User: The target is a DUF1488 domain-containing protein from Gammaproteobacteria: MEFEDAASWDDKFSGVKFAAKAAGKRYIFAVSRSALIDFFQTADTKEQAFLNFEENRSRFERLATRRVVEEKLPHDDGPIVITYLICIEYQL

The starting nanobody, numbered sequentially, is: QLQLVESGGGLVQAGGSMRLSCAASGTVDRFSMGWHRQAPGKQRELVAKIVRNFTWYDDSVKGRFTISRDNTKNTVYLQMNSLKVEDTAVYYCAAVILTEILKRYWGQGTQVTVSS

Predicted complex (target, then binder):
Amino acid sequence: MEFEDAASWDDKFSGVKFAAKAAGKRYIFAVSRSALIDFFQTADTKEQAFLNFEENRSRFERLATRRVVEEKLPHDDGPIVITYLICIEYQL
Amino acid sequence: QLQLVESGGGLVQAGGSMRLSCAASGTVDRFSMGWHRQAPGKQRELVAKIVRNFTWYDDSVKGRFTISRDNTKNTVYLQMNSLKVEDTAVYYCAAVILTEILKRYWGQGTQVTVSS
Repeated sequence: MEFEDAASWDDKFSGVKFAAKAAGKRYIFAVSRSALIDFFQTADTKEQAFLNFEENRSRFERLATRRVVEEKLPHDDGPIVITYLICIEYQL
Repeated sequence: QLQLVESGGGLVQAGGSMRLSCAASGTVDRFSMGWHRQAPGKQRELVAKIVRNFTWYDDSVKGRFTISRDNTKNTVYLQMNSLKVEDTAVYYCAAVILTEILKRYWGQGTQVTVSS
């Protein structure tokens, strides 16, 4: 998968969204606040959430790839969510 | 607006050392800075990065490469020691800026060639 260079905060979801392309399809991923803050046990701010994401971006990208490939998740059924429990299950 | 200019690449014998530099222009806070490399026929891979005060290294370069920065010059460096033929690649500087979004910017790349 080819990951896009931008990532953004989504206020309704309360987390970081990022995206990738594969085989002409665009996948949107959303990392929850619990995954970004509670999993890493840091201060609960947007800046800290972005720091946690940037420090661990390669790990989130690898997890996102695994979910799409192994679970055969569709690109067009809303964002593929990465929660605290998903981080545990996939051994982030 | 943000421009990244790499320098310091070239030809070096295996076991040698080389220092790459990446000068960043602009007035925005650079959330992170780092180095990626792309060997012929391979995907671009992260080599080292600084995120605020956190540093990270790929296992293939730990103990041999050191990333550092000089905030007064808006420059990040990659000191490469004990170079191996497999370190041969185009090395790209990357900077990440956080405004309303997190955005990564790339330099044009500098060739590093390690000969046996």

Reply: Every structure and binding outcome here comes from computation rather than experiment.

User: Any binding benefit from methionine in place of the binder's Leu102?

Reply: None. It's a predicted liability. In CDR3, Leu102 pairs its backbone with target Ala7 and nestles against Ala7, Phe50 and Phe53. Methionine leaves no reliably modelled complex, so this hydrophobic patch may prefer a branched, less flexible side chain.

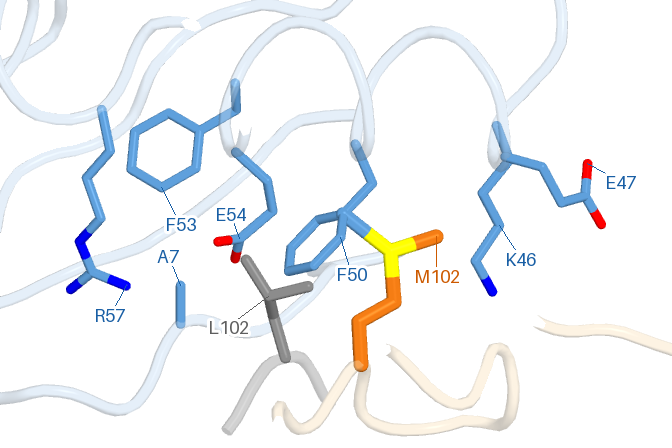
Methionine (orange) in place of Leu102 (gray), with target residues including Ala7, Phe50 and Phe53 in blue. Dashes in these pictures mark polar contacts in a single prediction; only those that persist from model to model count as bonds in the text.

User: Sort arginine in place of Lys103 into one of three bins: stronger binder, weaker binder, or no change.

Reply: Stronger binder, as predicted, and it becomes the baseline. Both side chains only graze target Asp5 and Ala6 from CDR3, so the contacts don't explain the gain.

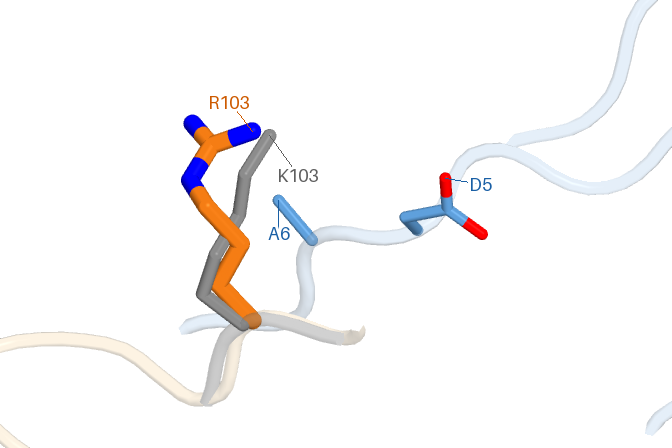
Arginine in place of Lys103, with target Asp5 and Ala6.

User: Does asparagine in place of Arg52 push affinity up or down?

Reply: Far down, by prediction. Arg52, in CDR2, forms a salt bridge with target Glu47 and leans on Leu51. With asparagine the docking becomes uncertain, probably because it lacks both the charge and the reach.

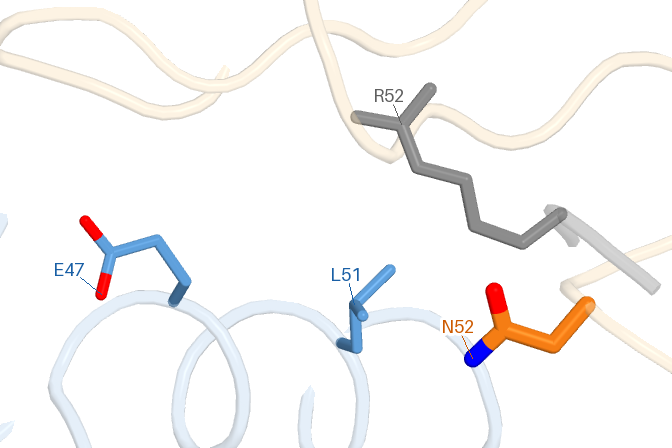
Asparagine in place of Arg52, with target Glu47 and Leu51.

User: How does binding shift, if at all, with glutamine in place of Lys49?

Reply: Predicted binding hardly shifts, so lysine stays. This CDR2 residue makes a salt bridge with target Glu54, hydrogen-bonds to its backbone and rests against Glu55. Glutamine only brushes both, suggesting those bonds are dispensable.

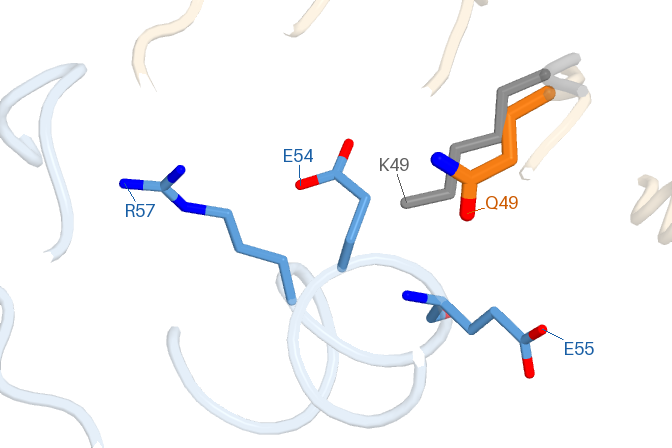
Glutamine in place of Lys49, with target Glu54, Glu55 and Arg57.

User: Any benefit from alanine in place of Lys49?

Reply: None. It's a large predicted liability. Lysine's hold on target Glu54 and Glu55 gives way to an uncertain docking. Since neutral glutamine is tolerated, length or polarity may matter more here than charge.

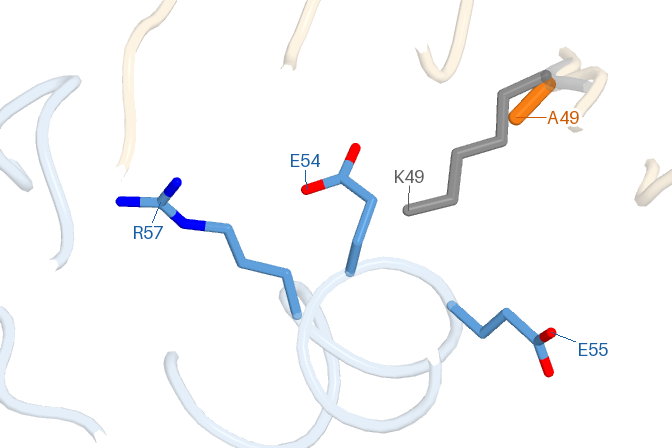
Alanine in place of Lys49, overlaid on the baseline pose, with target Glu54 and Glu55.

User: Which bin for lysine in place of Val51: stronger, weaker or unchanged?

Reply: Much weaker, as modelled. Val51, in CDR2, sits against target Glu54 and Glu55, and lysine yields no dependable complex. Despite the acidic neighbours, there may be too little room for a long side chain.

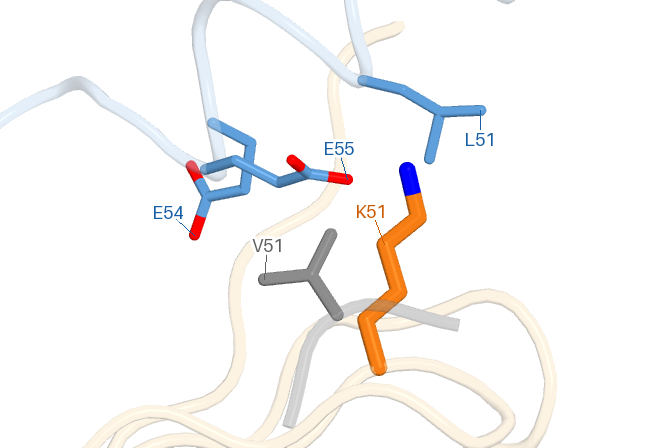
Lysine in place of Val51, overlaid on the baseline pose, with target Leu51, Glu54 and Glu55.

User: In your opinion, does valine in place of Trp56 push affinity up or down?

Reply: Far up, by prediction, and this step sets the new baseline. The CDR2 tryptophan has no lasting target contact, while valine just grazes target Glu55. That hardly explains the gain, though shedding bulk may let the loop settle better.

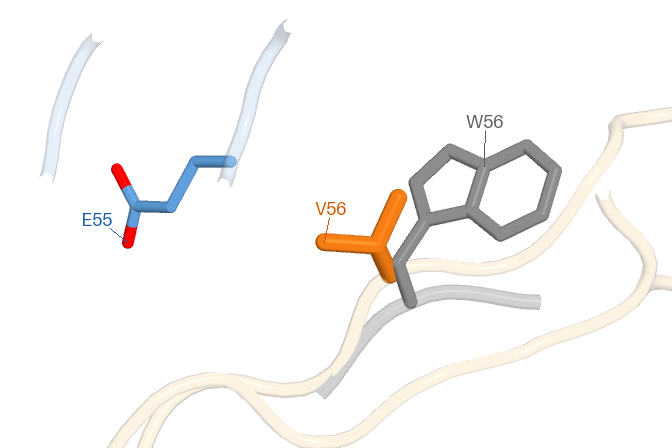
Valine in place of Trp56, with target Glu55.

User: How does binding shift with arginine in place of Phe54?

Reply: Predicted binding shifts upward, and the mutation joins the baseline. The CDR2 phenylalanine lies against target Glu55. Arginine makes only glancing contact at this step, but its positive charge plausibly suits that acidic surface better.

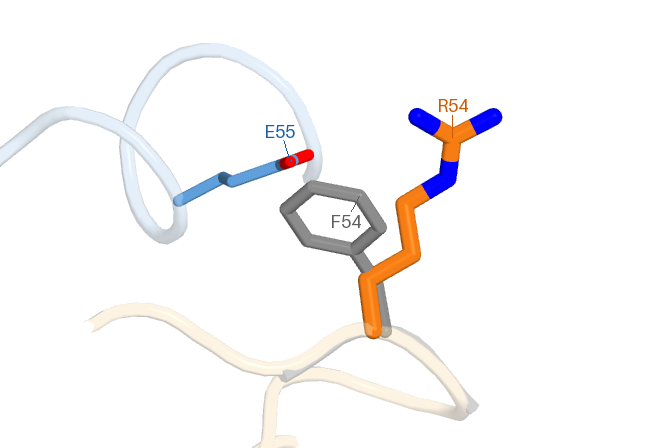
Arginine in place of binder Phe54, with target Glu55.

User: Any binding benefit from tyrosine in place of Arg104?

Reply: None. It's a computed liability. Arg104, in CDR3, pairs backbones with target Asp5 and forms salt bridges with Asp5 and Glu61, despite the target's nearby Arg57. Tyrosine still touches Asp5 and hydrogen-bonds to target Glu54, but loses the pairing and both bridges, the likely cost. Binder Leu46 also leaves target Ser58.

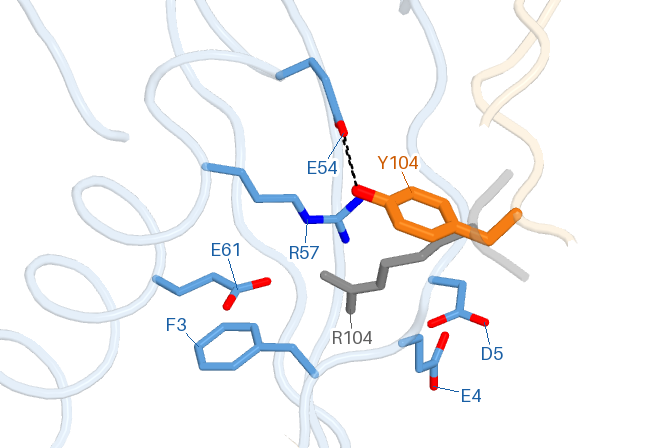
Tyrosine in place of Arg104, with target Asp5, Glu54, Arg57 and Glu61.

User: Sort aspartate in place of Leu98: stronger, weaker or no change.

Reply: Weaker, as modelled. Leu98, in CDR3, rests on target Phe50, whereas aspartate finds no steady partner, and binder Ile101 loses target Ser8. New contacts elsewhere in the loop don't compensate. A carboxylate is probably a poor match for that aromatic ring.

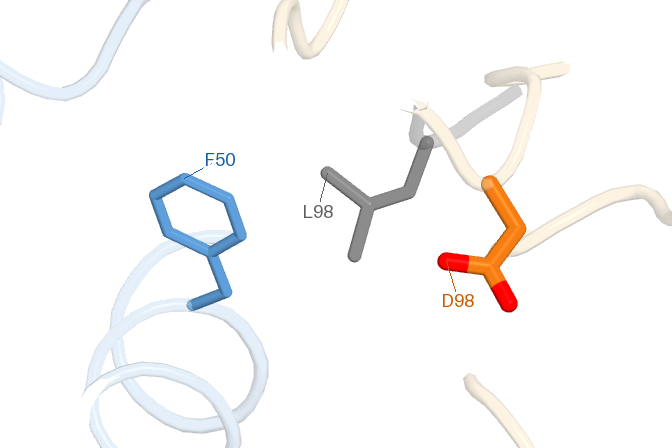
Aspartate in place of Leu98, with target Phe50.

User: Does asparagine in place of Arg104 move affinity up or down?

Reply: Sharply down, by prediction. Asparagine still hydrogen-bonds to target Asp5, but the salt bridges to Asp5 and Glu61 vanish, and binder Leu102 loses its packing against target Ala7. Hydrogen bonds apparently can't replace arginine's charge and length.

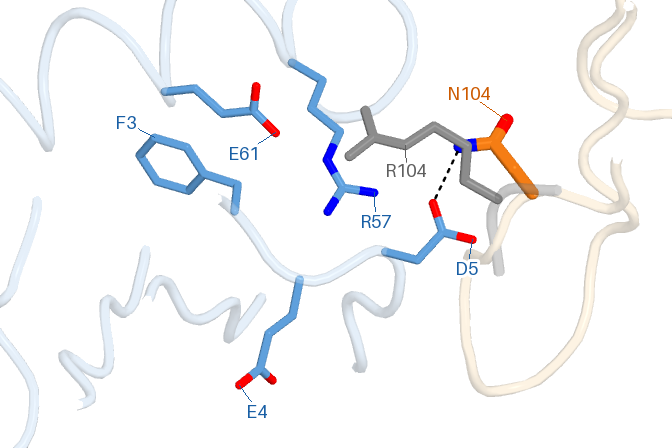
Asparagine in place of Arg104, with target Asp5, Arg57 and Glu61.

User: Can you tell me how binding shifts with proline in place of Arg30?

Reply: It doesn't appreciably shift in the prediction, so the baseline stands. Neither residue keeps contact with the target from this CDR1 position, although binder Lys49 gains contact with target Glu55.

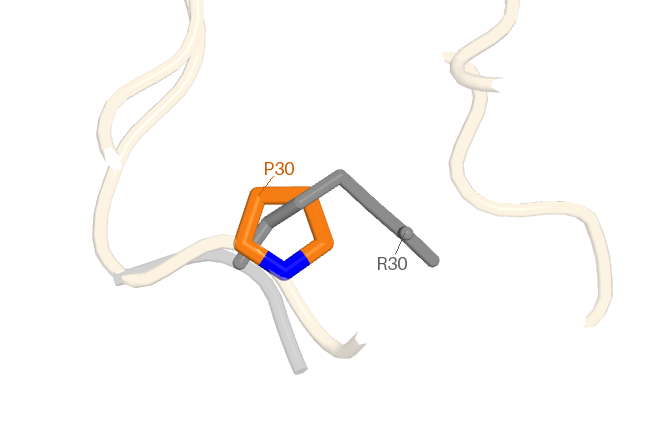
Proline in place of Arg30, with no target residue near enough to draw.

User: Any benefit from valine in place of Ile101?

Reply: No predicted benefit, no harm, and isoleucine stays. Both sit against target Ser8 from CDR3, so the extra carbon seems unimportant.

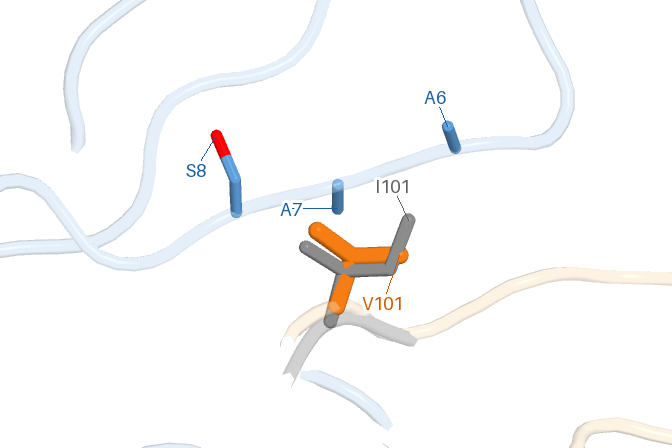
Valine in place of Ile101, with target Ala6, Ala7 and Ser8.

User: Stronger, weaker or unchanged with alanine in place of Val96?

Reply: Stronger, as computed, and it enters the baseline. The CDR3 valine presses on target Glu54, which alanine only skims. Meanwhile, binder Leu102 gains contact with Glu54, and binder Lys49 with target Glu55. The smaller residue may let its neighbours close in.

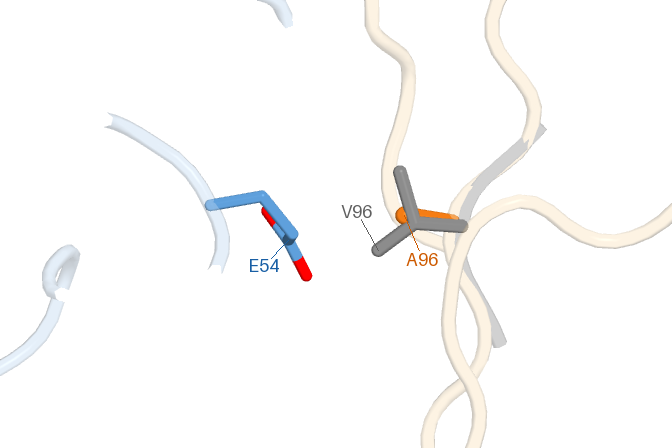
Alanine in place of Val96, with target Glu54.

User: Which way does glutamate in place of Arg104 push affinity?

Reply: Far down, by prediction, with no convincing bound arrangement. Where arginine bridges target Asp5 and Glu61, a negative charge would presumably repel both.

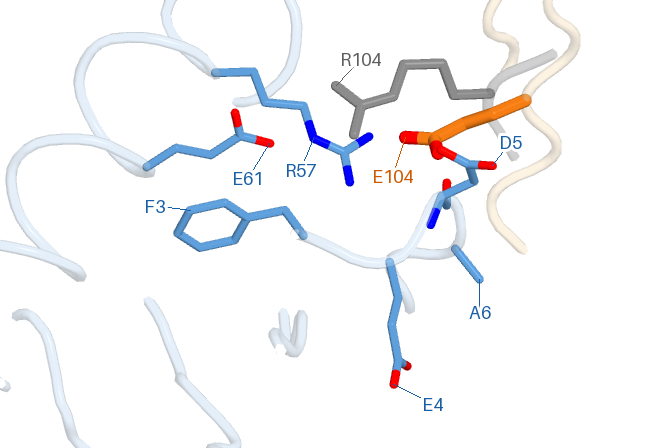
Glutamate in place of Arg104, overlaid on the baseline pose, with target Asp5, Arg57 and Glu61.

User: How does binding shift, if at all, with arginine in place of Val51?

Reply: Predicted binding shifts steeply downward. Valine fits against target Glu54 and Glu55, while the arginine variant can't be placed reliably. As with lysine, crowding may outweigh any charge attraction.

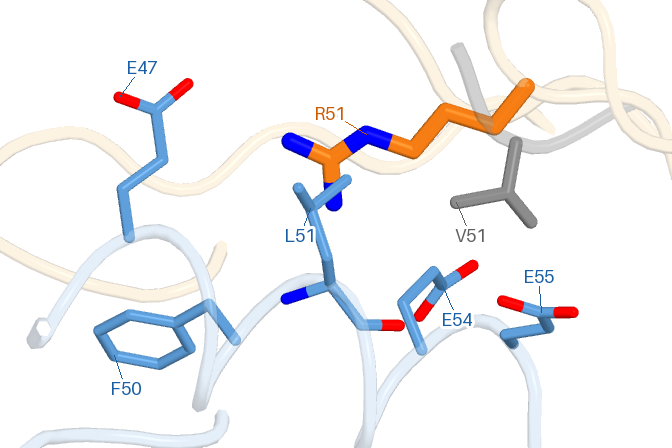
Arginine in place of Val51, overlaid on the baseline pose, with target Leu51, Glu54 and Glu55.

User: Any binding benefit from lysine in place of Ser32?

Reply: None. It's a severe predicted liability. Ser32, in CDR1, tucks against target Glu54 and hydrogen-bonds to it. Lysine leaves the docking unresolved, probably because it is too long for such a close contact.

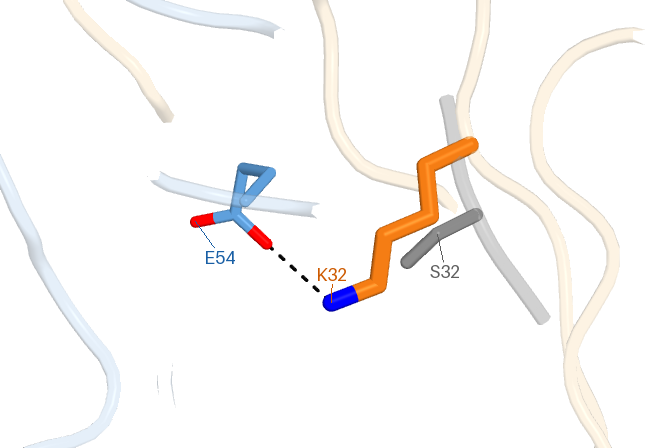
Lysine in place of Ser32, with target Glu54.

User: Which design is best overall?

Reply: The one carrying Arg54, Val56, Ala96 and Arg103: QLQLVESGGGLVQAGGSMRLSCAASGTVDRFSMGWHRQAPGKQRELVAKIVRNRTVYDDSVKGRFTISRDNTKNTVYLQMNSLKVEDTAVYYCAAAILTEILRRYWGQGTQVTVSS

It is predicted to bind far better than the start, with a confidently modelled interface. In this complex, binder Arg54 forms a salt bridge with target Glu55, and binder Val56 rests against the same residue.

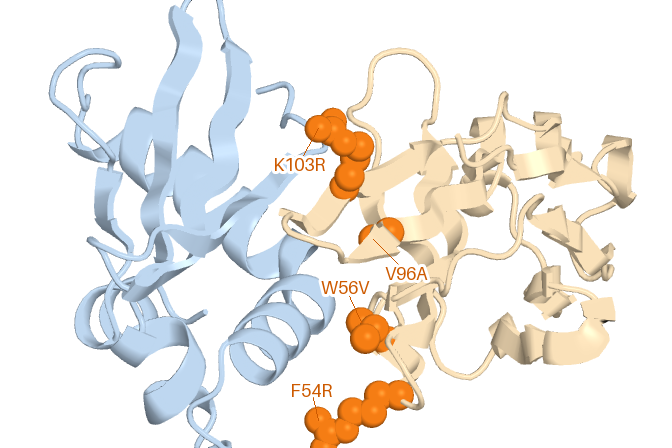
The final complex, with the target pale blue, the binder pale orange and the mutated side chains as orange spheres.

User: What does this target want from a binder?

Reply: The predictions favor arginines that reach its acidic residues: binder Arg52 to target Glu47, Arg54 to Glu55, and Arg104 to Asp5 and Glu61. They also favor leucines at binder positions 98 and 102 against target Phe50, with the CDR3 backbone paired to target Asp5 and Ala7. Arginine is preferred at binder position 103, for no evident reason.

Around target Glu54 and Glu55, they favor compact binder residues, namely Ser32, Val51, Val56 and Ala96, alongside a longer polar one, lysine or glutamine, at 49.

On the binder, they argue against long positive side chains at 32 or 51, alanine at 49, aspartate at 98, methionine at 102, and giving up arginine at 52 or 104. Positive charge appears to help against this acidic surface only where it has room.